Mutating an antibody Fv against a Mesorhizobium DUF768 protein

The target was a DUF768 domain-containing protein from an unclassified Mesorhizobium, or possibly one domain of it: MAKARTRDSISAFECDVIRQAFLRWVAEDNPPEEHRRPAVKHIVRIMSGNETIDPDMLDWIVRKEP

The starting binder was an antibody Fv: VH: EVQLVQSGAEVKKPGSSVKVSCKASGYSFSLSAISWVRQAPGQGLEWMGEIIPLLDKAYYAQKFQGRVTITADESTSTAYMELSSLRSEDTAVYYCARERLFPIKPELYWGQGTLVTVSS VL: NFMLTQPHSVSESPGKTVTISCTRSSGRIDSEFLQWYQQRPGSAPTTVIYRGNNRLSGVPDRFSGSIDSSSNSASLTISGLKTEDEADYYCQSYDVSLRDSVFGGGTKLTVL

In silico complex, binder last:
Amino acid sequence: MAKARTRDSISAFECDVIRQAFLRWVAEDNPPEEHRRPAVKHIVRIMSGNETIDPDMLDWIVRKEP
Amino acid sequence: EVQLVQSGAEVKKPGSSVKVSCKASGYSFSLSAISWVRQAPGQGLEWMGEIIPLLDKAYYAQKFQGRVTITADESTSTAYMELSSLRSEDTAVYYCARERLFPIKPELYWGQGTLVTVSS
Amino acid sequence: NFMLTQPHSVSESPGKTVTISCTRSSGRIDSEFLQWYQQRPGSAPTTVIYRGNNRLSGVPDRFSGSIDSSSNSASLTISGLKTEDEADYYCQSYDVSLRDSVFGGGTKLTVL
Repeated sequence: MAKARTRDSISAFECDVIRQAFLRWVAEDNPPEEHRRPAVKHIVRIMSGNETIDPDMLDWIVRKEP
Repeated sequence: EVQLVQSGAEVKKPGSSVKVSCKASGYSFSLSAISWVRQAPGQGLEWMGEIIPLLDKAYYAQKFQGRVTITADESTSTAYMELSSLRSEDTAVYYCARERLFPIKPELYWGQGTLVTVSS
Repeated sequence: NFMLTQPHSVSESPGKTVTISCTRSSGRIDSEFLQWYQQRPGSAPTTVIYRGNNRLSGVPDRFSGSIDSSSNSASLTISGLKTEDEADYYCQSYDVSLRDSVFGGGTKLTVL
């Protein structure tokens, strides 16, 4: 049987790169809290090509603690 | 202030390639997405693709897959679009456009455009 | 792939209101990826509306955008028309699953 498509998935490396970019964005621009998760979701949808994004991954990227 | 400055106009023969540059200033290049859009004379806008320089990852419109290559050089804050196997219908103004990687307001800033003329 | 259909041209008198439509051919219109651009002759396009109904900084409040899910369309409305509004207007949308970004065919606005 054909495997489910996974070539549009966000890799652990890409996830970490986006996390580091996010931290830099927050440090430089101090964006309002309510905009942070939606902005990350937007770029992750584009990168993955998926309409549905794992909320745990988004929470991990935007978390306040290391 | 955000600025995108593109390389100058070019005249090319059919079958050759063109590489247009787009130098960004006034915003962190690594926190950008850079798009390429063209406009043939008297016609509308056509999306070609984009790059996220931080990931060195480009996405292409299906129409251009295999003919276009979009790259970025973070050290010079410059994106490039190379179109190969040129034909007369590739005569157009080529624009780069920049958006923030994390857009609250997706402010798309456009370069001045680069005219590429393909003629025998 | 999908298309965005706009009227080829619209015209109206100064002080009046015009609406430019943008209808998506297949798939659902998504306001998150719906923008409007203005392009004056000889110039690069500039963003007027992002995410369906948000004005970019510096855009007059007489410009507004809307989405009508039932007709699968977006609209750009310009009230209090001024001669400086004469330009070409493009809608654009991106489909995440198709990885396809499409501009509408463009609408020439004439202010007479």

The site comprised target helices bearing hydrophobic residues such as V17, W25, I43, I46 and M47, along with charged E14, D29 and R45 and adjoining loops. Binder residues are labelled heavy or light and numbered sequentially along each chain; residues without a chain label belong to the target. All structures and outcomes were computed, with nothing measured in a laboratory. Each mutant was compared with its parent, the best design up to that point.

The light L56Q mutant was built from the starting design and was predicted to bind about as strongly. Neither leucine nor glutamine at this CDR-L2 position kept a contact with the target, although contacts shifted elsewhere. The parent was retained.

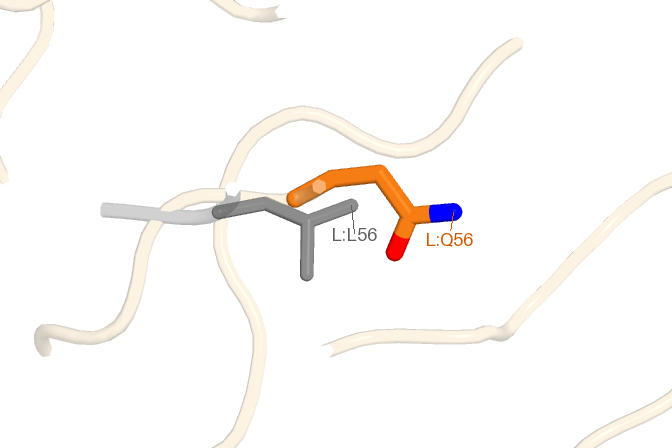
Light L56Q is shown with the old side chain gray and the new one orange; target residues, blue in close-ups, are too distant to appear. These views use one predicted model apiece and draw its polar contacts as dashes; the text follows the consensus of the predictions, so the two can differ.

Heavy L31N, L55F and I104T, compared with the parent, were predicted to enhance affinity. In CDR-H2, heavy F55 kept the leucine's contacts with target E14, V17 and M47 and also reached I18. In CDR-H3, heavy T104 exchanged packing against W25 and H35 for a hydrogen bond to D29, while heavy N31 in CDR-H1 gave up contacts with A21 and R24. Broader hydrophobic coverage and a hydroxyl paired with an acid may both have helped, but no mutation was isolated. All three were carried forward.

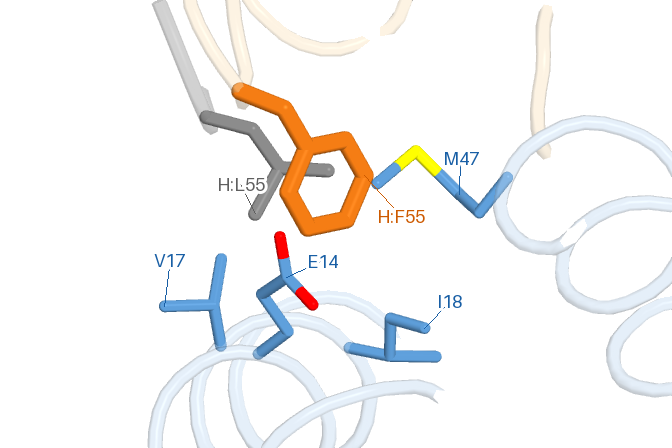
Heavy L55F is shown with target E14, V17, I18 and M47.

The predicted effect of heavy F55Y, heavy T104P and light R99S on binding was a large reduction. In the parent, heavy F55 covered a largely hydrophobic patch, heavy T104 bonded to D29, and light R99 in CDR-L3 bonded to the backbone of I46, M47 and S48. Proline cannot donate a hydrogen bond and serine lacks arginine's reach, but the mutant could not be placed reliably on the target, so its contacts were unknown. It was discarded.

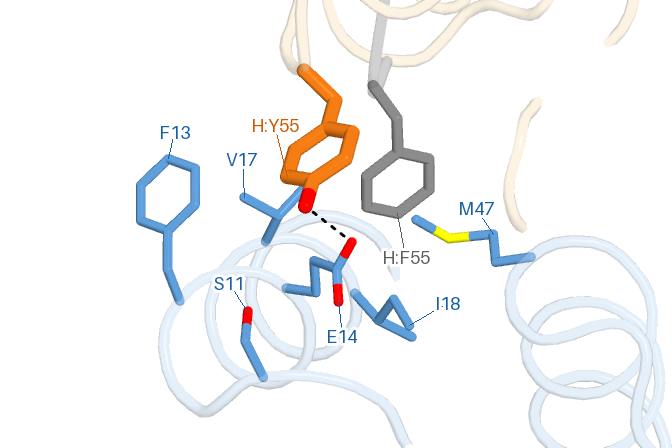
Heavy F55Y is shown with target S11, F13, E14, V17, I18 and M47.

What heavy T104V, heavy K105T and light R28S did to modelled binding was reduce it sharply. Valine resembles threonine without the hydroxyl, and heavy V104 lost the bond to D29 and lay against P31 and P32. Light-chain hydrogen bonds to H42 also disappeared. The other two positions, in CDR-H3 and CDR-L1, had no lasting contacts before or after, which made heavy T104V the likeliest cause without proving it. The parent stood.

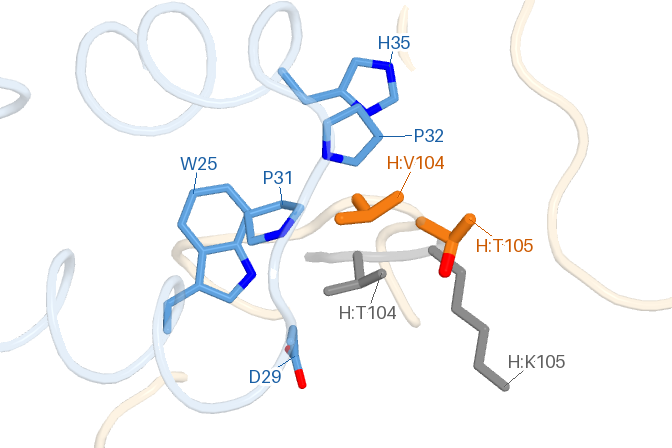
Heavy T104V and K105T are shown with target W25, D29, P31, P32 and H35.

The binding prediction for light S101A was essentially no change. This CDR-L3 position did not engage the target with either side chain. Nearby light R99 gained a salt bridge to D8 without evident benefit, and the mutation was not kept.

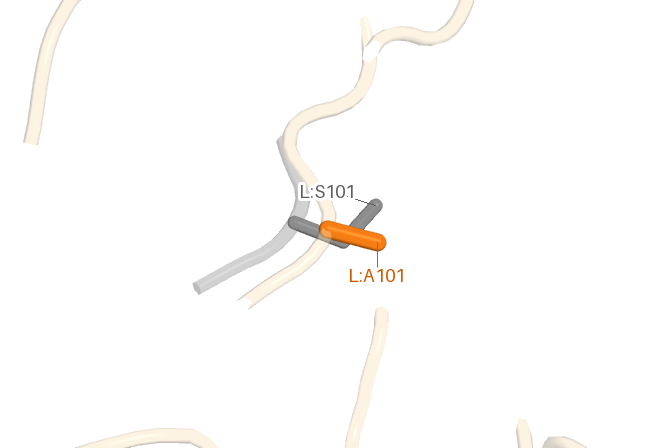
Light S101A is shown with no target residue near enough to draw.

Heavy A33L probably improved binding, according to the prediction. The CDR-H1 alanine had no stable contact, whereas the longer leucine just grazed I46, perhaps extending the hydrophobic interface. Light V96 gained contact with N50, but polar contacts were lost, including the salt bridge from heavy R100 to D29, so the contacts explained the gain only partly. This mutant became the parent.

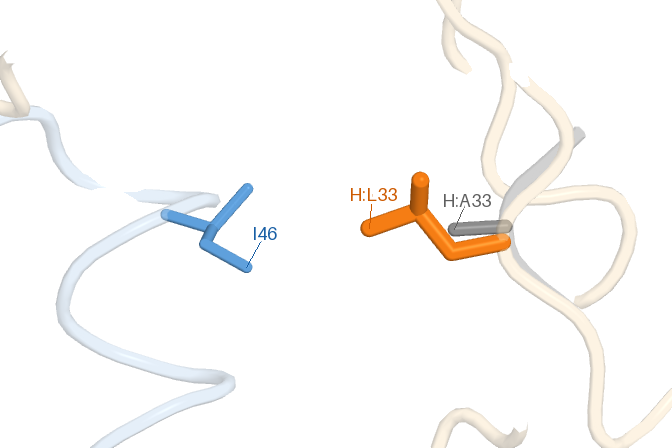
Heavy A33L is shown with target I46.

The mutant combining heavy L54I, heavy F55Y and light F33L was predicted to be a far weaker binder than that parent. Heavy I54 still met V17, but heavy Y55 lost V17 and I18, suggesting that a hydroxyl suited this patch poorly. In CDR-L1, light L33 touched R45 instead of H42 and I46, and neighbouring light E32 lost its bonds to H42 and R45. Either chain could have been responsible, and none of the mutations was kept.

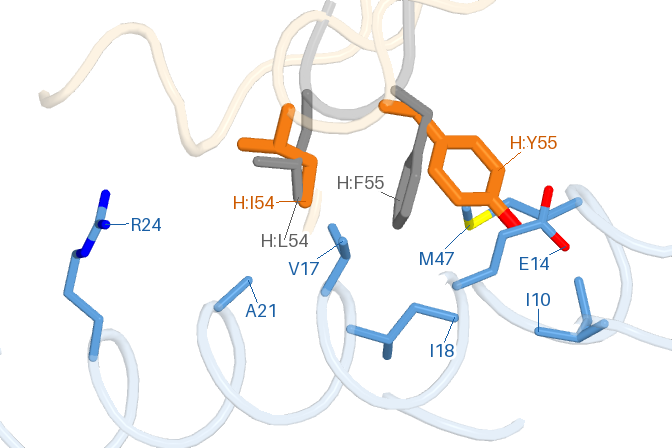
Heavy F55Y and L54I are shown with target I10, E14, V17, I18, A21, R24 and M47.

Heavy P106L, light E32D and light L56Q were together predicted to enhance affinity. The shorter light D32 kept the salt bridge to R45 but lost the hydrogen bond to H42. The other two positions made no steady contact in either form, and light L56Q had earlier been neutral alone. Elsewhere, heavy L33 settled against I46 and heavy P103 against W25 and A39. Replacing heavy P106 may have let CDR-H3 adjust, though this was not tested separately. All three mutations entered the parent.

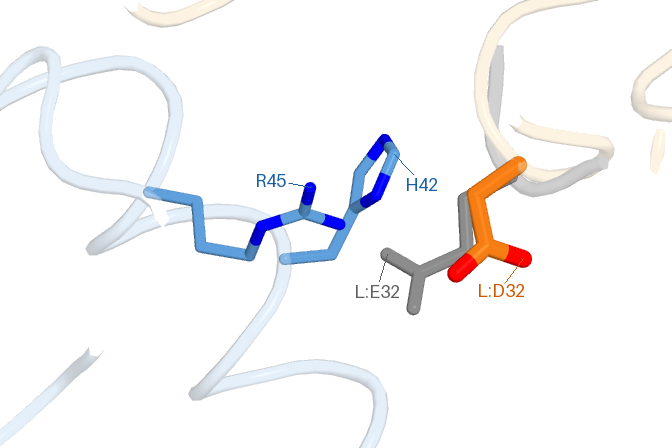
Light E32D is shown with target H42 and R45.

The computed effect of heavy I52W on binding was a large reduction. The CDR-H2 isoleucine had only brushed I46 and M47, while tryptophan pressed against both and against I43. However, heavy L33 lost I46, heavy L101 lost I43 and heavy P103 lost W25. The bulky ring apparently made its contacts at the expense of its neighbours, and isoleucine was retained.

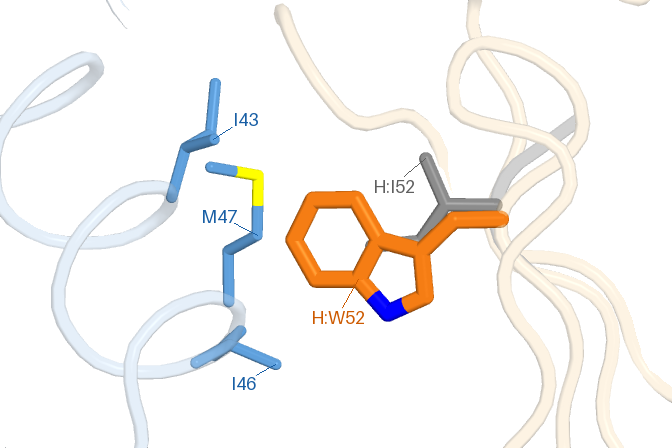
Heavy I52W is shown with target I43, I46 and M47.

What heavy F102I did to predicted binding was weaken it greatly. This CDR-H3 phenylalanine had nestled among A21, F22, W25 and I43. The smaller, branched isoleucine missed F22, and heavy T104 lost its hydrogen bonds to W25 and D29. The ring thus seemed both to fill a hydrophobic site and to position its loop, and it stayed in the parent.

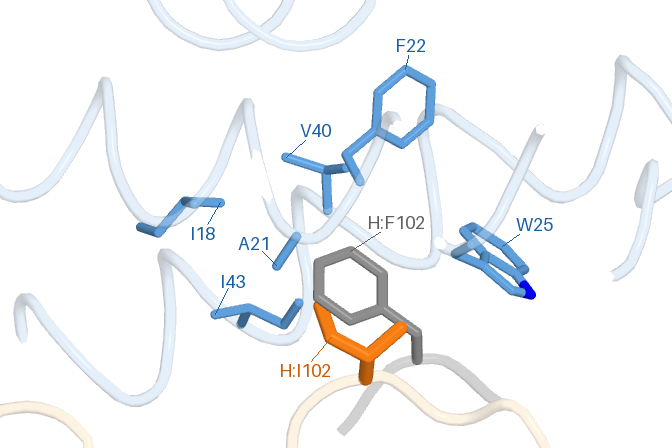
Heavy F102I is shown with target I18, A21, F22, W25, V40 and I43.

The binding prediction for heavy P103M was a large loss. Proline had rested on W25 and A39, whereas methionine only skimmed W25, and heavy T104 no longer packed against D29. A compact, rigid residue probably suited this part of CDR-H3 better than a flexible one. The mutant was set aside.

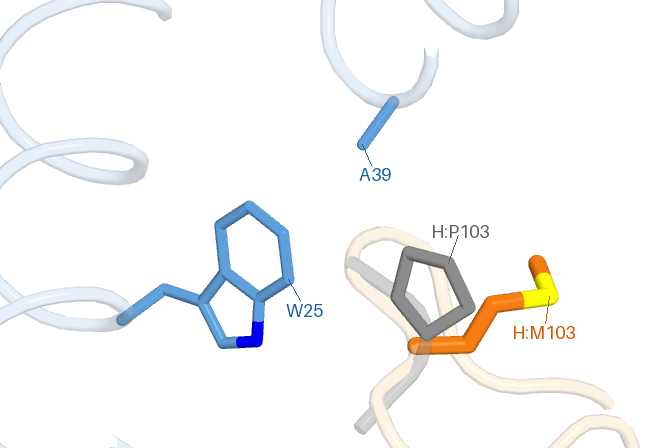
Heavy P103M is shown with target W25 and A39.

Heavy F102D with light V96N and S97Q was expected to impair binding severely. In the parent's CDR-L3, light V96 lay against R45, G49 and N50, while light S97 made only glancing contacts. No dependable model of the mutant complex emerged. Putting a charge in the hydrophobic site of heavy F102 was a plausible cause, though the light mutations could have contributed. The parent was unchanged.

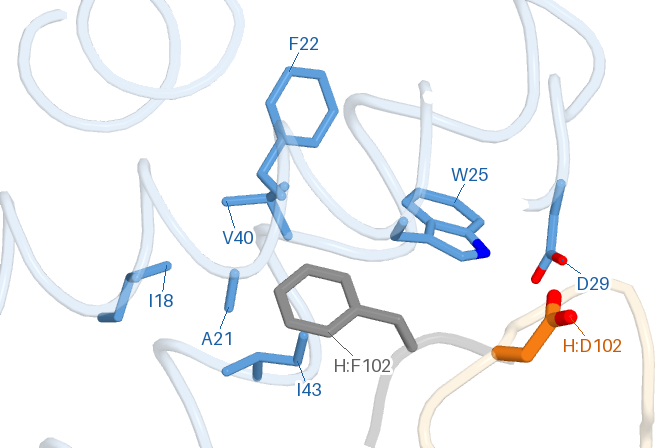
Heavy F102D is shown with target I18, A21, F22, W25, D29, V40 and I43.

The light R99S mutant was built from the same parent and was predicted to bind neither more nor less strongly. Serine lost the salt bridge to D8 and the hydrogen bonds to the backbone of M47 and S48. Such polar contacts may barely repay the cost of shedding water. The result also suggested that the heavy mutations drove the earlier loss with heavy F55Y and T104P. Arginine was retained.

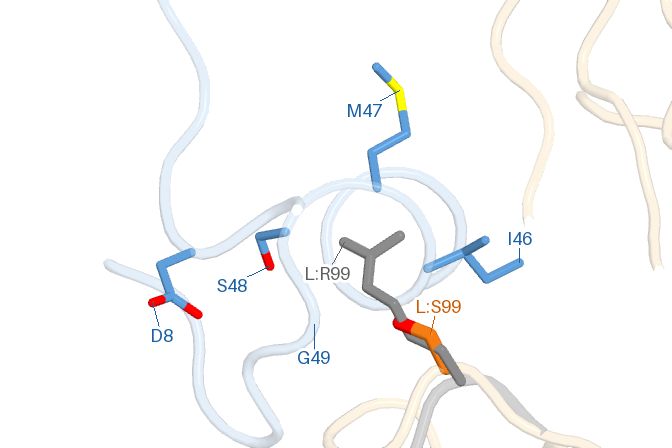
Light R99S is shown with target D8, I46, M47, S48 and G49.

Heavy S32N, heavy F102L and light R99S, compared with the parent, were predicted to reduce affinity greatly. Heavy position 32 in CDR-H1 remained without a steady contact, and light S99 now bonded to R5. Heavy L102 gained A39 and a backbone hydrogen bond to W25 but, like isoleucine, missed F22, while heavy P103 lost W25 and A39. Since light R99S alone was neutral, loss of the ring was the likeliest explanation. The mutant was dropped.

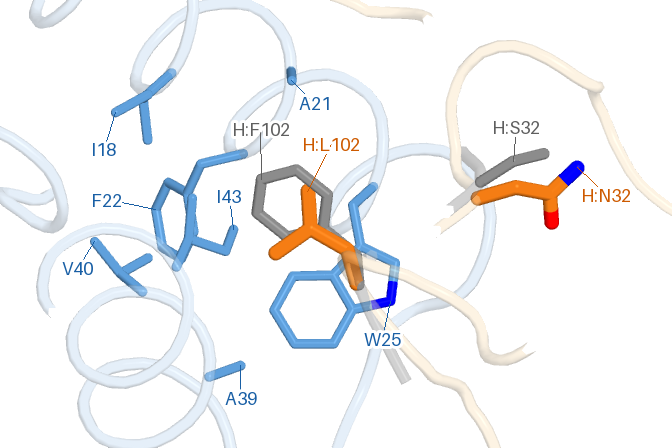
Heavy F102L and S32N are shown with target I18, A21, F22, W25, A39, V40 and I43.

The predicted effect of light V96L on binding was neutral. Leucine kept the valine's contacts with R45, G49 and N50 and added E51. This mostly polar surface seemed to accept a larger aliphatic group without rewarding it, and valine stayed.

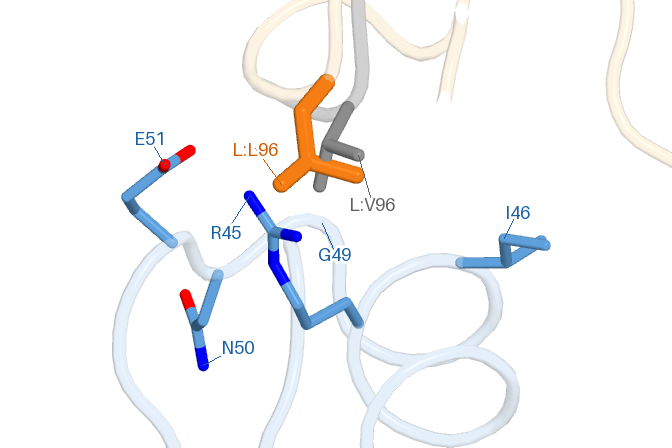
Light V96L is shown with target R45, I46, G49, N50 and E51.

The best design carried heavy L31N, A33L, L55F, I104T and P106L with light E32D and L56Q. Its interface was modelled with confidence, and it was predicted to bind far better than the starting Fv. Its sequence was: VH: EVQLVQSGAEVKKPGSSVKVSCKASGYSFSNSLISWVRQAPGQGLEWMGEIIPLFDKAYYAQKFQGRVTITADESTSTAYMELSSLRSEDTAVYYCARERLFPTKLELYWGQGTLVTVSS VL: NFMLTQPHSVSESPGKTVTISCTRSSGRIDSDFLQWYQQRPGSAPTTVIYRGNNRQSGVPDRFSGSIDSSSNSASLTISGLKTEDEADYYCQSYDVSLRDSVFGGGTKLTVL

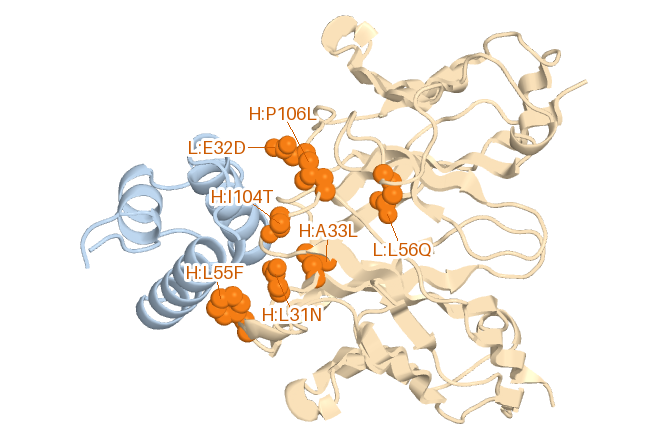
The final complex is shown with the target pale blue, the binder pale orange and the mutated side chains as orange spheres.

For this target, the predictions favored a closely fitted hydrophobic core. The clearest requirements were phenylalanine at heavy 102, among A21, F22, W25 and I43, and proline at heavy 103 against W25 and A39. Leucine at heavy 33, beside I46, helped on its own. Combined mutations gave less direct support to phenylalanine at heavy 55 and light 33, a hydroxyl at heavy 104 facing D29, and an acid at light 32 facing R45. Light 56, 96, 99 and 101 tolerated at least one substitution each. The predictions disfavored tryptophan's bulk at heavy 52, aliphatic or acidic replacements at heavy 102, flexible methionine at heavy 103 and, less certainly, tyrosine at heavy 55.